# Editing an antibody Fv against a PadR family transcriptional regulator

The starting design was an antibody Fv that sat across a mostly helical face of its target, a PadR family transcriptional regulator from Eubacteriales. All structures and outcomes here were computed, and none was measured.

Target sequence: MKKELSKTSANKNIQNFEAQFKKSTTQLLVLHFLSKEEMYAYDIIRKTLELSNNVYKMPLLYNILNRLEEDNYIMQSRREVSKTNRVRVYYKITSNGLQYLLDLKHCYMQLSESVNNILFGEDSTT

Starting design: VH: QVHLEESGGGLVKPGGSLRLSCVASGFTSSSNSSSWIRQAPGKGLEWLSYISPSGFFTSNADSMKGRFTISRDNARSSLYLQVHSLRVEDTAVYYCARMDVSSSNPDEAKEHWGQGTLVTVSS VL: QSALTQPPSASGTPGQRVTISCSGSSSNKFIEFFHWYQQLPGTAPKLLIYSDDYRPSGVPDRFSGSRSGTSASLAISGLRSEDEADYYCAAEDLKKQLRVFGTGTKVTVL

Here is the predicted structure of the unmutated complex.
């Protein structure tokens, strides 16, 4: 059995580009939400789906949260027992995380502006 | 024990240049975000420039574009502001500020300021 | 003109609660993370509130910050004579990639 089934090369290539772009931006979005308020994982997933019109689904969110926690950019802030007796673990951004988030936003703005200047800039006219 | 010391201010004629320096001591990390701020006599505060911990990202206020350059030397724990084409309205106390974050308490944020260095631009 | 507007002054008697507003344009969605600074006469500013409502260690708990949209507020409860100072709000402007200060408020203790 071949491991790979593809209907078209163009569709697979575009899906791979999309997946890599989302993967590189997911930390930025997680930190952004946690900079607004403490959240548990479901809140982050729900808000991301809502605001991205279902484009960002975050299948690896717990891996991202673990990495951010290991790097001291976020921490667990509190635990809460829901009405269904499930434990909710809330995360908060740390001061280290806020500084990292600001640097990520600066980097994103500079890179996106650079790409846009190449693709659509005035120097490419005439 | 944490200290920031600005230097390089003084009297300068319009059109002149200065290099302001800020030396940090007592910090546990050599790579924190840093900024320059100024305050004209009797006026409010103005954030002039920012430099990221690595020095890779910098920003300057729009009114200072092309005249101010922020830089850092992490090996010497030093922050610099190069100022060109000085004008009378650039007369101010210039402060450096540095964020101090702890690896043992990453939620603790402290921001340290120097006492400032006076720049007077006058004929 | 500053992007962040504060009342030029506020006053109270010892023990009272004083609030200082900081108003940004409701159309500027690039404003994030409000901060507050205290500047005692003849001294450098000191960070009082970070990231809307976080109080650094060493800052008395009678100081509190809050945010609503593009506006923020500093409250000083139990006003004391040593609180007589200039107070500046600040915010991160993501488009300018720089922190910006408000116009400043002089607090007088009567």
């Amino acid at each position: 059995m071949k491991k790979e089934l593809s209907k078209t090369s163009a569709n697979k290539n575009i899906q791979n580009f999309e997946a890599q772009f989302k993967k590189s931006t997911t930390q930025l979005l997680v930190l952004h939400f946690l900079s607004k308020e403490e959240m548990y994982a479901y809140d982050i997933i729900r808000k991301t789906l809502e605001l991205s019109n279902n484009v960002y689904k975050m299948p690896l969110l717990y891996n991202i949260l673990n990495r951010l926690e290991e790097d001291n950019y976020i921490m667990q802030s509190r635990r809460e027992v829901s009405k269904t007796n499930r434990v909710r673990v809330y995360y908060k951004i740390t001061s280290n995380g806020l500084q990292y988030l600001l640097d990520l936003k600066h980097c994103y703005m500079q890179l996106s502006e650079s790409v846009n200047n190449i693709l659509f800039g005035e120097d490419s006219t005439t | 024990q944490v200290h920031l010391e600005e230097s390089g201010g003084g009297l300068v004629k319009p059109g002149g240049s200065l290099r302001l320096s800020c030396v940090a001591s007592g910090f546990t990390s050599s790579s924190n975000s840093s900024s320059w701020i100024r305050q004209a006599p009797g006026k409010g505060l103005e954030w002039l420039s920012y430099i990221s911990p690595s020095g890779f990202f910098t920003s300057n206020a729009d009114s200072m574009k092309g005249r101010f350059t922020i830089s850092r030397d992490n090996a010497r724990s030093s922050l610099y502001l190069q100022v060109h084409s000085l004008r009378v309205e650039d007369t101010a106390v210039y402060y450096c500020a540095r964020m101090d974050v702890s690896s043992s308490n990453p939620d603790e944020a402290k921001e340290h300021w120097g006492q400032g260095t006076l720049v007077t631009v006058s004929s | 003109q500053s992007a962040l507007t504060q009342p030029p002054s506020a006053s109270g008697t010892p023990g009272q609660r004083v609030t200082i507003s900081c108003s940004g344009s409701s159309s500027n969605k690039f404003i994030e993370f409000f901060h507050w600074y205290q500047q005692l006469p003849g001294t450098a500013p000191k960070l009082l509130i970070y990231s809307d409502d976080y109080r650094p260690s060493g800052v008395p708990d009678r100081f509190s910050g809050s945010r609503s949209g593009t506006s923020a507020s500093l409250a000083i409860s139990g006003l004391r004579s040593e609180d007589e100072a200039d107070y500046y709000c600040a915010a991160e402007d993501l488009k300018k990639q720089l922190r910006v200060f408000g116009t400043g408020t002089k607090v007088t203790v009567l």

Numbering runs sequentially along each chain, and numbered residues without a heavy-chain or light-chain label are the target's.

CDR-H3 lay against Asn72 and the stretch from Thr94 to Asn96. Further along the helix, heavy-chain Ser33 and heavy-chain Tyr50 hydrogen-bonded to Gln99 and Asp103, respectively. Light-chain Phe33 covered Leu98, Leu101 and Leu102, light-chain Glu32 formed salt bridges with Lys36 and Lys105, and CDR-L3 rested on Leu102, Lys105 and His106.

1. With heavy-chain Val101Ile/Ser104Asp and light-chain Glu32Asp present, the binder's hold on the target was predicted to stay about the same. The larger isoleucine reached Gln99 as well as Asn96, while heavy-chain position 104 still had no lasting partner. The shorter light-chain acid kept the bridges to Lys36 and Lys105. The starting design remained the running best.

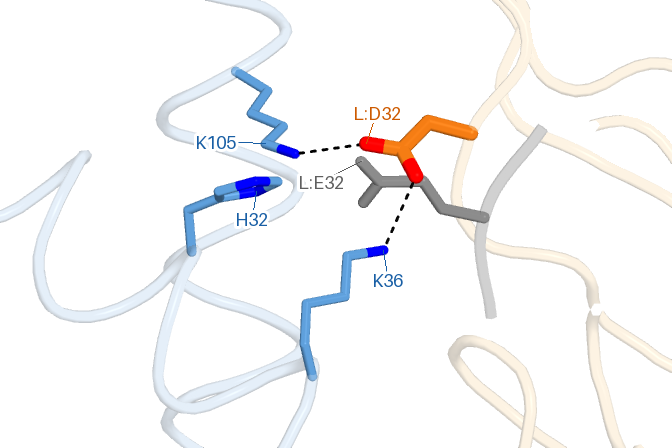
Light-chain Glu32Asp is shown with the old side chain in gray, the new one in orange and target His32, Lys36 and Lys105 in blue. Here and below, any dashes link polar atoms that lie close in one sampled model; the description keeps to bonds found in a majority of the models.

2. The binder bearing light-chain Tyr50Asn was expected to stick about as well as the running best. This framework tyrosine had leaned on Leu98, and the smaller asparagine lost that contact. Hydrogen bonds gained elsewhere, to Ser95 and His106, may have compensated. The edit was not kept.

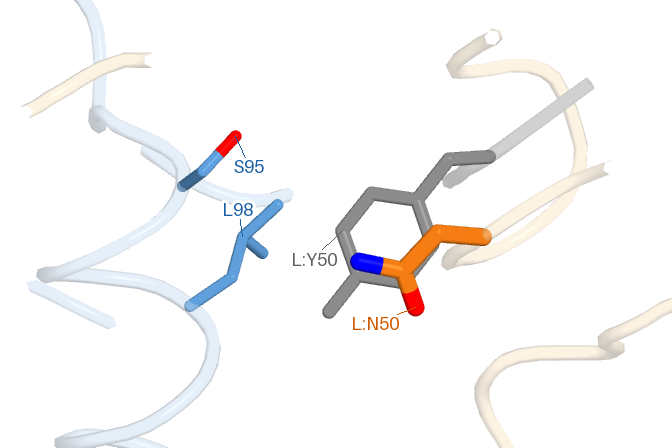
Light-chain Tyr50Asn is shown with target Ser95 and Leu98.

3. Once heavy-chain Ser33Pro was introduced, the Fv became a tighter binder in the model. In CDR-H1, the serine's hydrogen bond to Gln99 gave way to a proline ring resting against the same residue. No other contact changed, which suggests that a compact nonpolar residue suited this spot better than a hydroxyl did. This design became the running best.

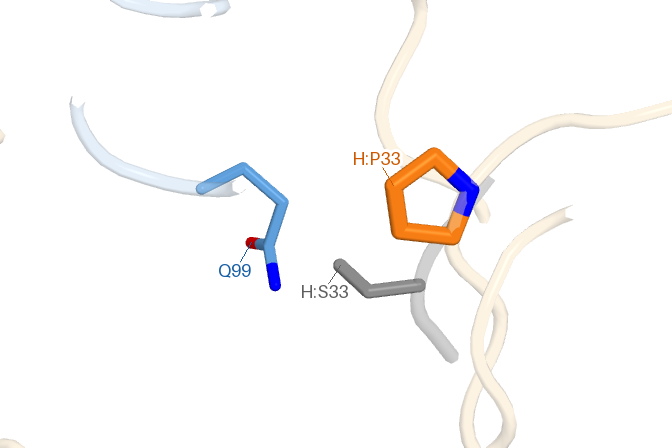
Heavy-chain Ser33Pro is shown with target Gln99.

4. The design with heavy-chain Pro53Gly and light-chain Glu32Asp/Gln97Leu was classed as roughly neutral for predicted affinity. The CDR-H2 proline had only grazed Asp103, so glycine gave up little, and the aspartate again held the lysines. In CDR-L3, leucine traded the glutamine's hydrogen bonds to Gln110 and the His106 backbone for nonpolar contact with Met109, while still lying against His106. None of these edits was retained.

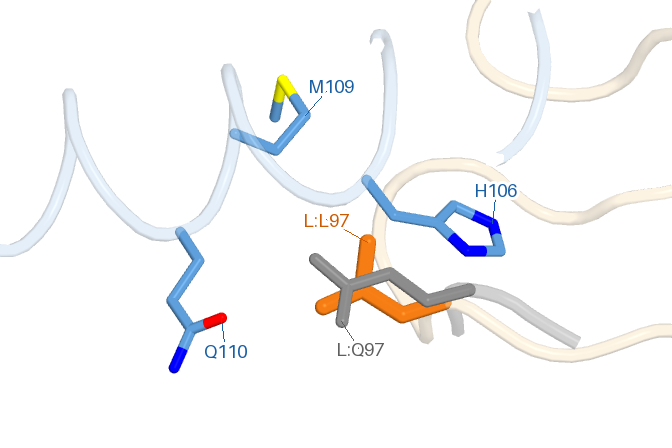
Light-chain Gln97Leu is shown with target His106, Met109 and Gln110.

5. If I had to sum up the prediction for heavy-chain Ser102Thr with light-chain Leu98Gln in a word, it would be worse. The CDR-H3 serine had made a backbone hydrogen bond to Asn96, which threonine only brushed, perhaps because its branched side chain shifted the loop. The light-chain residue skimmed His106 before and after. Either edit could have been responsible, and both were dropped.

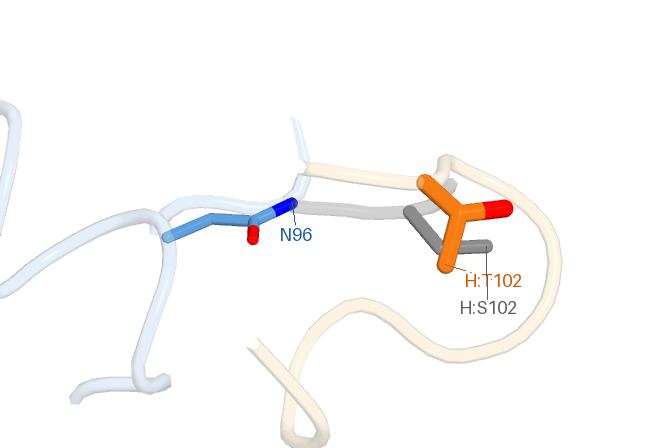
Heavy-chain Ser102Thr is shown with target Asn96.

6. The complex carrying heavy-chain Pro106Ser and light-chain Phe33Tyr was computed to be about as tight as the running best. Serine stayed against Asn72 but lost the proline's contact with Thr94 and its backbone pairing with Ser95 and Asn96, while heavy-chain Glu108 gained a backbone bond to Ser95. Tyrosine added hydrogen bonds to Ser35 and Lys105 but left Leu101. Gains and losses may have cancelled, and neither edit was kept.

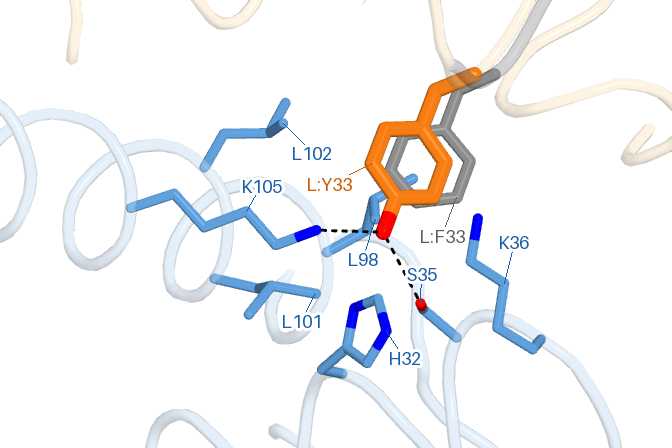
Light-chain Phe33Tyr is shown among target residues including Ser35, Leu98, Leu101, Leu102 and Lys105.

7. With heavy-chain Phe57Leu and light-chain Phe33Val/Gln97Glu in place, the predicted grip was essentially unchanged. The CDR-H2 leucine met Asp103 where phenylalanine had met Cys107, and glutamate preserved the hydrogen bond to Gln110. Valine lost the aromatic ring's contacts with Ser35 and the leucine patch, and the remaining contacts did not explain why that was tolerated. The running best stood.

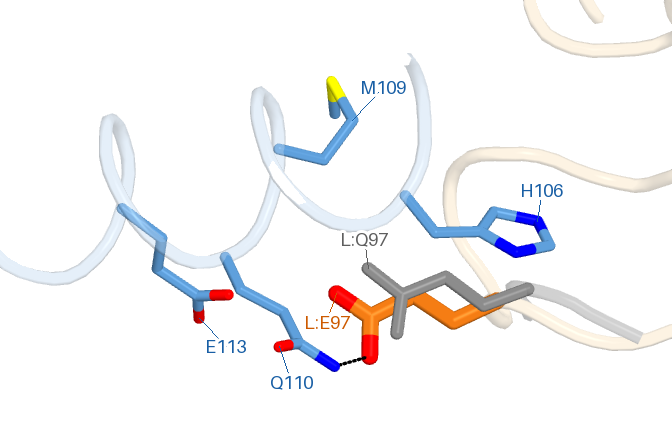
Light-chain Gln97Glu is shown with target His106, Met109, Gln110 and Glu113.

8. The binder bearing light-chain Leu94Phe was predicted to stick better than the running best. Leucine in CDR-L3 had touched Lys105, whereas phenylalanine spanned Lys105 and His106. A broad, flat ring probably fitted the lysine's aliphatic stem and the neighboring imidazole better. CDR-H3 also gained contacts with Asn72 and Ser95 while leaving Met75. The edit was carried forward.

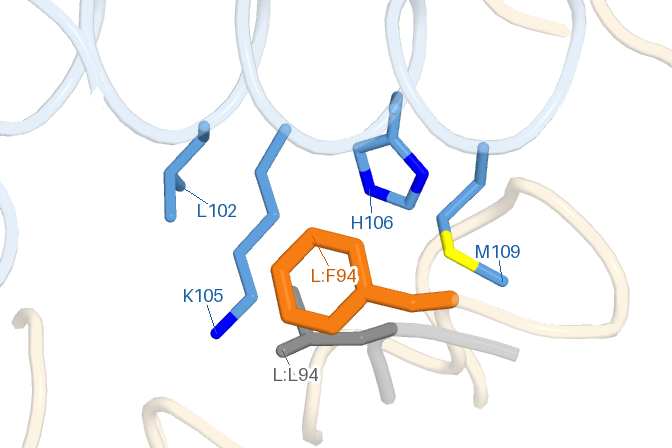
Light-chain Leu94Phe is shown with target Leu102, Lys105, His106 and Met109.

9. Once light-chain Glu32Asp was introduced alone, modelled binding became tighter. Aspartate kept the salt bridge to Lys36 but released Lys105, which now lay against light-chain Phe33. The shorter acid may have let CDR-L1 settle more favorably. In designs 1 and 4, companion edits or the different background could have hidden that benefit. This time it was kept.

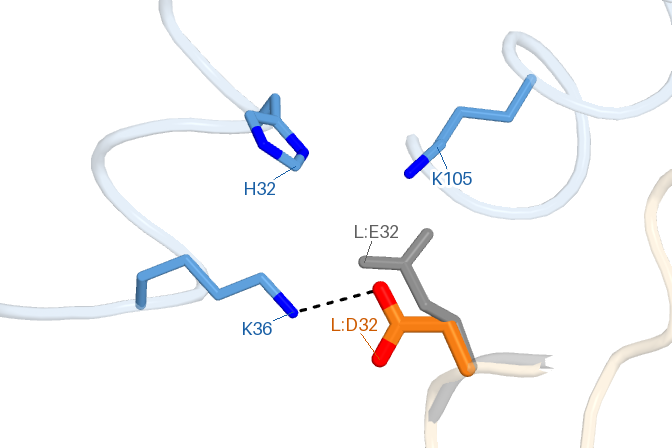
Light-chain Glu32Asp is shown with target His32, Lys36 and Lys105.

10. Heavy-chain Phe56Ser came out about neutral for computed affinity. Neither side chain at this CDR-H2 position engaged the target consistently, which is probably why removing a whole ring mattered so little. The edit was set aside.

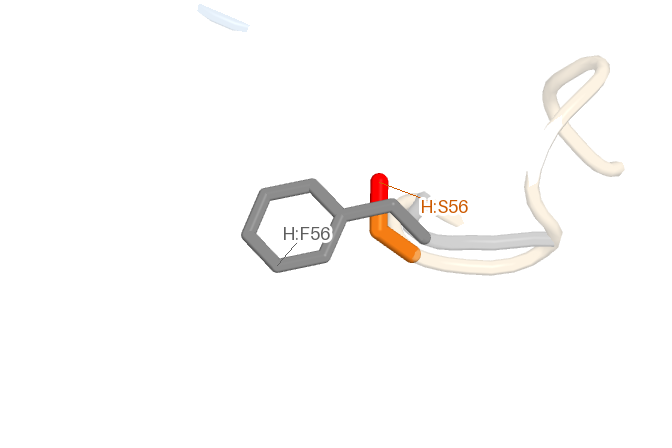
Heavy-chain Phe56Ser is shown with no target residue near enough to draw.

11. In a word, the prediction for heavy-chain Pro33Ala was neutral. Alanine only grazed Gln99 and Asp103, and light-chain Gln97 lost its hydrogen bonds to Gln110 and Glu113. That alanine nonetheless matched proline suggests that being small and nonpolar counted for more here than the ring itself. Proline stayed in the running best.

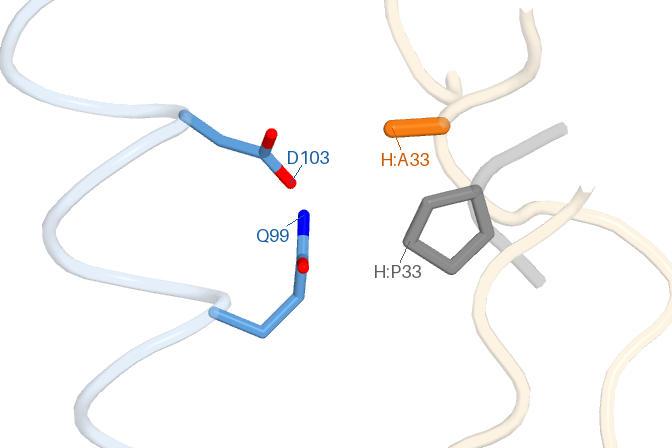
Heavy-chain Pro33Ala is shown with target Gln99 and Asp103.

12. The complex with the heavy-chain Pro106Asn variant was predicted to be less tight than the running best. Proline had nestled against Asn72, Thr94 and Asn96, with its backbone paired to those of Ser95 and Asn96. Asparagine held none of this, so the loop had probably lost its seating. The serine tolerated in design 6 had at least stayed on Asn72, and had come with another edit. Proline was retained.

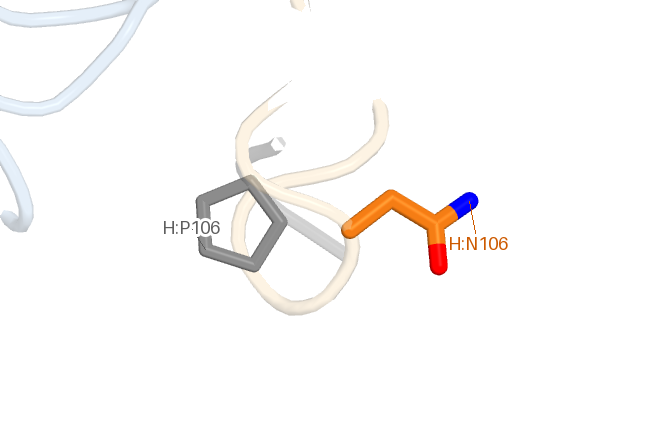
Heavy-chain Pro106Asn is shown with the old binder laid onto the new pose and no target residue near enough to draw.

13. With light-chain Glu92Asn present, the binder's hold was expected to loosen. The CDR-L3 glutamate had lain on Leu102 and hydrogen-bonded to His106, and asparagine kept only the Leu102 contact. Light-chain Gln97 also shifted from Gln110 and Glu113 toward His106. The glutamate's reach, its charge or both probably mattered for engaging the histidine, and the edit was discarded.

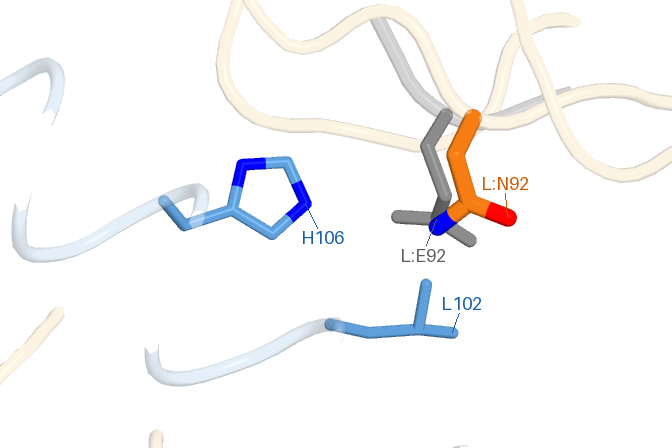
Light-chain Glu92Asn is shown with target Leu102 and His106.

14. The binder bearing heavy-chain Asn105Arg and light-chain Tyr50Phe/Gln97Lys was modelled as sticking better than the running best. Lysine replaced the glutamine's hydrogen bonds with a salt bridge to Glu113 and laid its stem along Met109 and Gln110. Phenylalanine lost the hydroxyl's bond to Gln99 but covered Leu98, Gln99 and Leu102. Arginine, like the asparagine before it, found no stable partner. The new charge pair is a plausible cause, though no design isolated it. All three edits were carried forward.

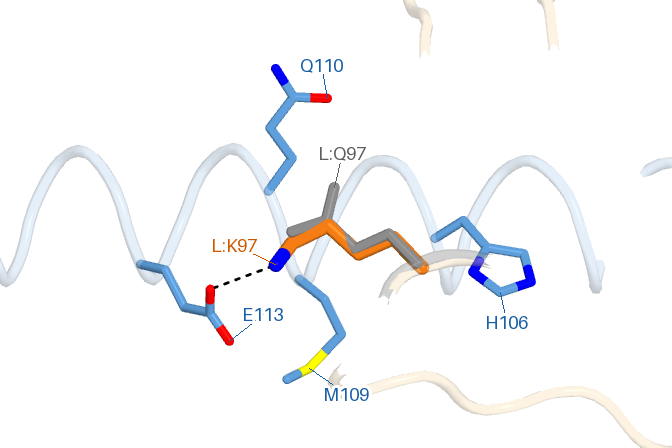
Light-chain Gln97Lys is shown with target His106, Met109, Gln110 and Glu113.

15. Once heavy-chain Ser103Pro was introduced, predicted binding was neither clearly tighter nor weaker. This CDR-H3 position bonded to Asn72 through its backbone, and proline preserved that bond, so the side chain apparently mattered little. Light-chain Asp32 regained a bridge to Lys105 without evident benefit. The edit was not kept.

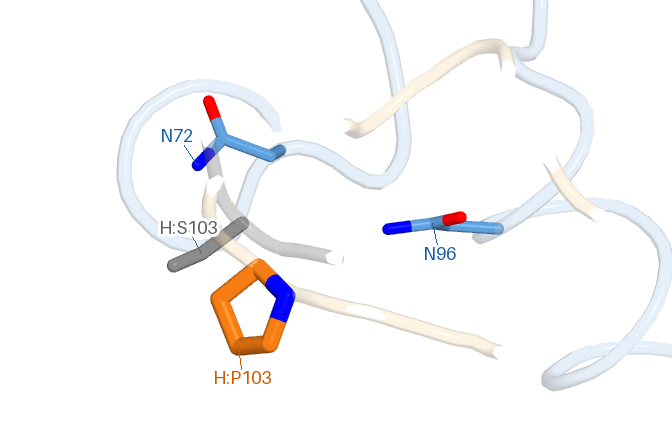
Heavy-chain Ser103Pro is shown with target Asn72 and Asn96.

16. Heavy-chain Met99Asn/Glu108Thr was predicted to be affinity-enhancing. Methionine had simply rested on Gln99, and asparagine added a hydrogen bond to it. Threonine kept the backbone bond to Ser95 and engaged Asn96 through both backbone and hydroxyl. Short polar groups in CDR-H3 seemed to suit these target amides, although the edits' shares could not be separated. Elsewhere, heavy-chain Ser59 gained a bond to Gln110, while heavy-chain Pro33 left Gln99 and heavy-chain Tyr50 lost its bond to Asp103. Both edits were kept.

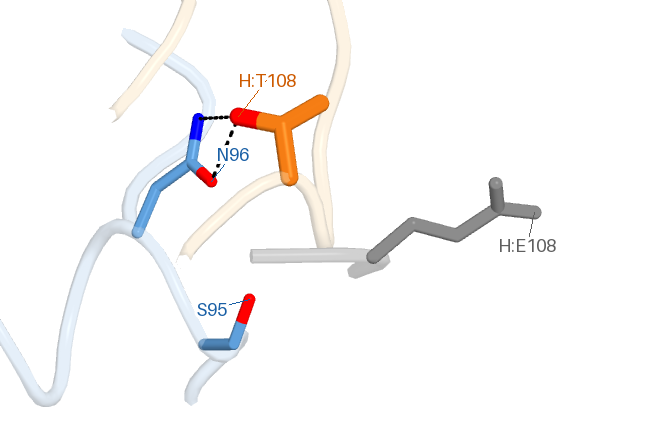
Heavy-chain Glu108Thr is shown with target Ser95 and Asn96.

Design 16 was the best overall, predicted to be far better than the start and with a confidently modelled interface. It carried heavy-chain Ser33Pro/Met99Asn/Asn105Arg/Glu108Thr and light-chain Glu32Asp/Tyr50Phe/Leu94Phe/Gln97Lys.

Final design: VH: QVHLEESGGGLVKPGGSLRLSCVASGFTSSSNPSSWIRQAPGKGLEWLSYISPSGFFTSNADSMKGRFTISRDNARSSLYLQVHSLRVEDTAVYYCARNDVSSSRPDTAKEHWGQGTLVTVSS VL: QSALTQPPSASGTPGQRVTISCSGSSSNKFIDFFHWYQQLPGTAPKLLIFSDDYRPSGVPDRFSGSRSGTSASLAISGLRSEDEADYYCAAEDFKKKLRVFGTGTKVTVL

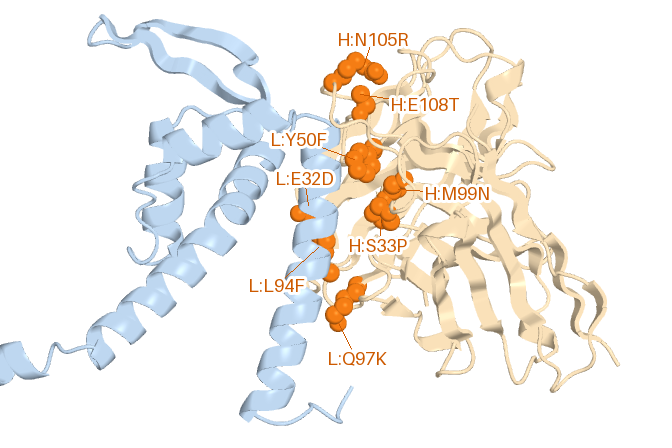
The whole final complex is shown with the target in pale blue, the binder in pale orange and the side chains that differ from the start as orange spheres.

On the heavy chain, the predictions favor a CDR-H3 whose backbone sits closely against Asn72, Ser95 and Asn96. That went with proline at heavy-chain 106 and, tested only as a pair, short polar residues at heavy-chain 99 and 108. Near Gln99, they favor a small nonpolar residue at heavy-chain 33.

On the light chain, they favor a short acid at position 32 facing Lys36, glutamate at 92 reaching His106, and an aromatic ring at 94 across Lys105 and His106. Light-chain Lys97 opposite Glu113 and light-chain Phe50 over Leu98 and Leu102 belong to the favored arrangement, though neither was shown to help alone.

The predictions argue against asparagine at heavy-chain 106 or light-chain 92, and against combining heavy-chain Thr102 with light-chain Gln98. Each of those designs gave up either CDR-H3 backbone bonding around Asn96 or the glutamate's hydrogen bond to His106.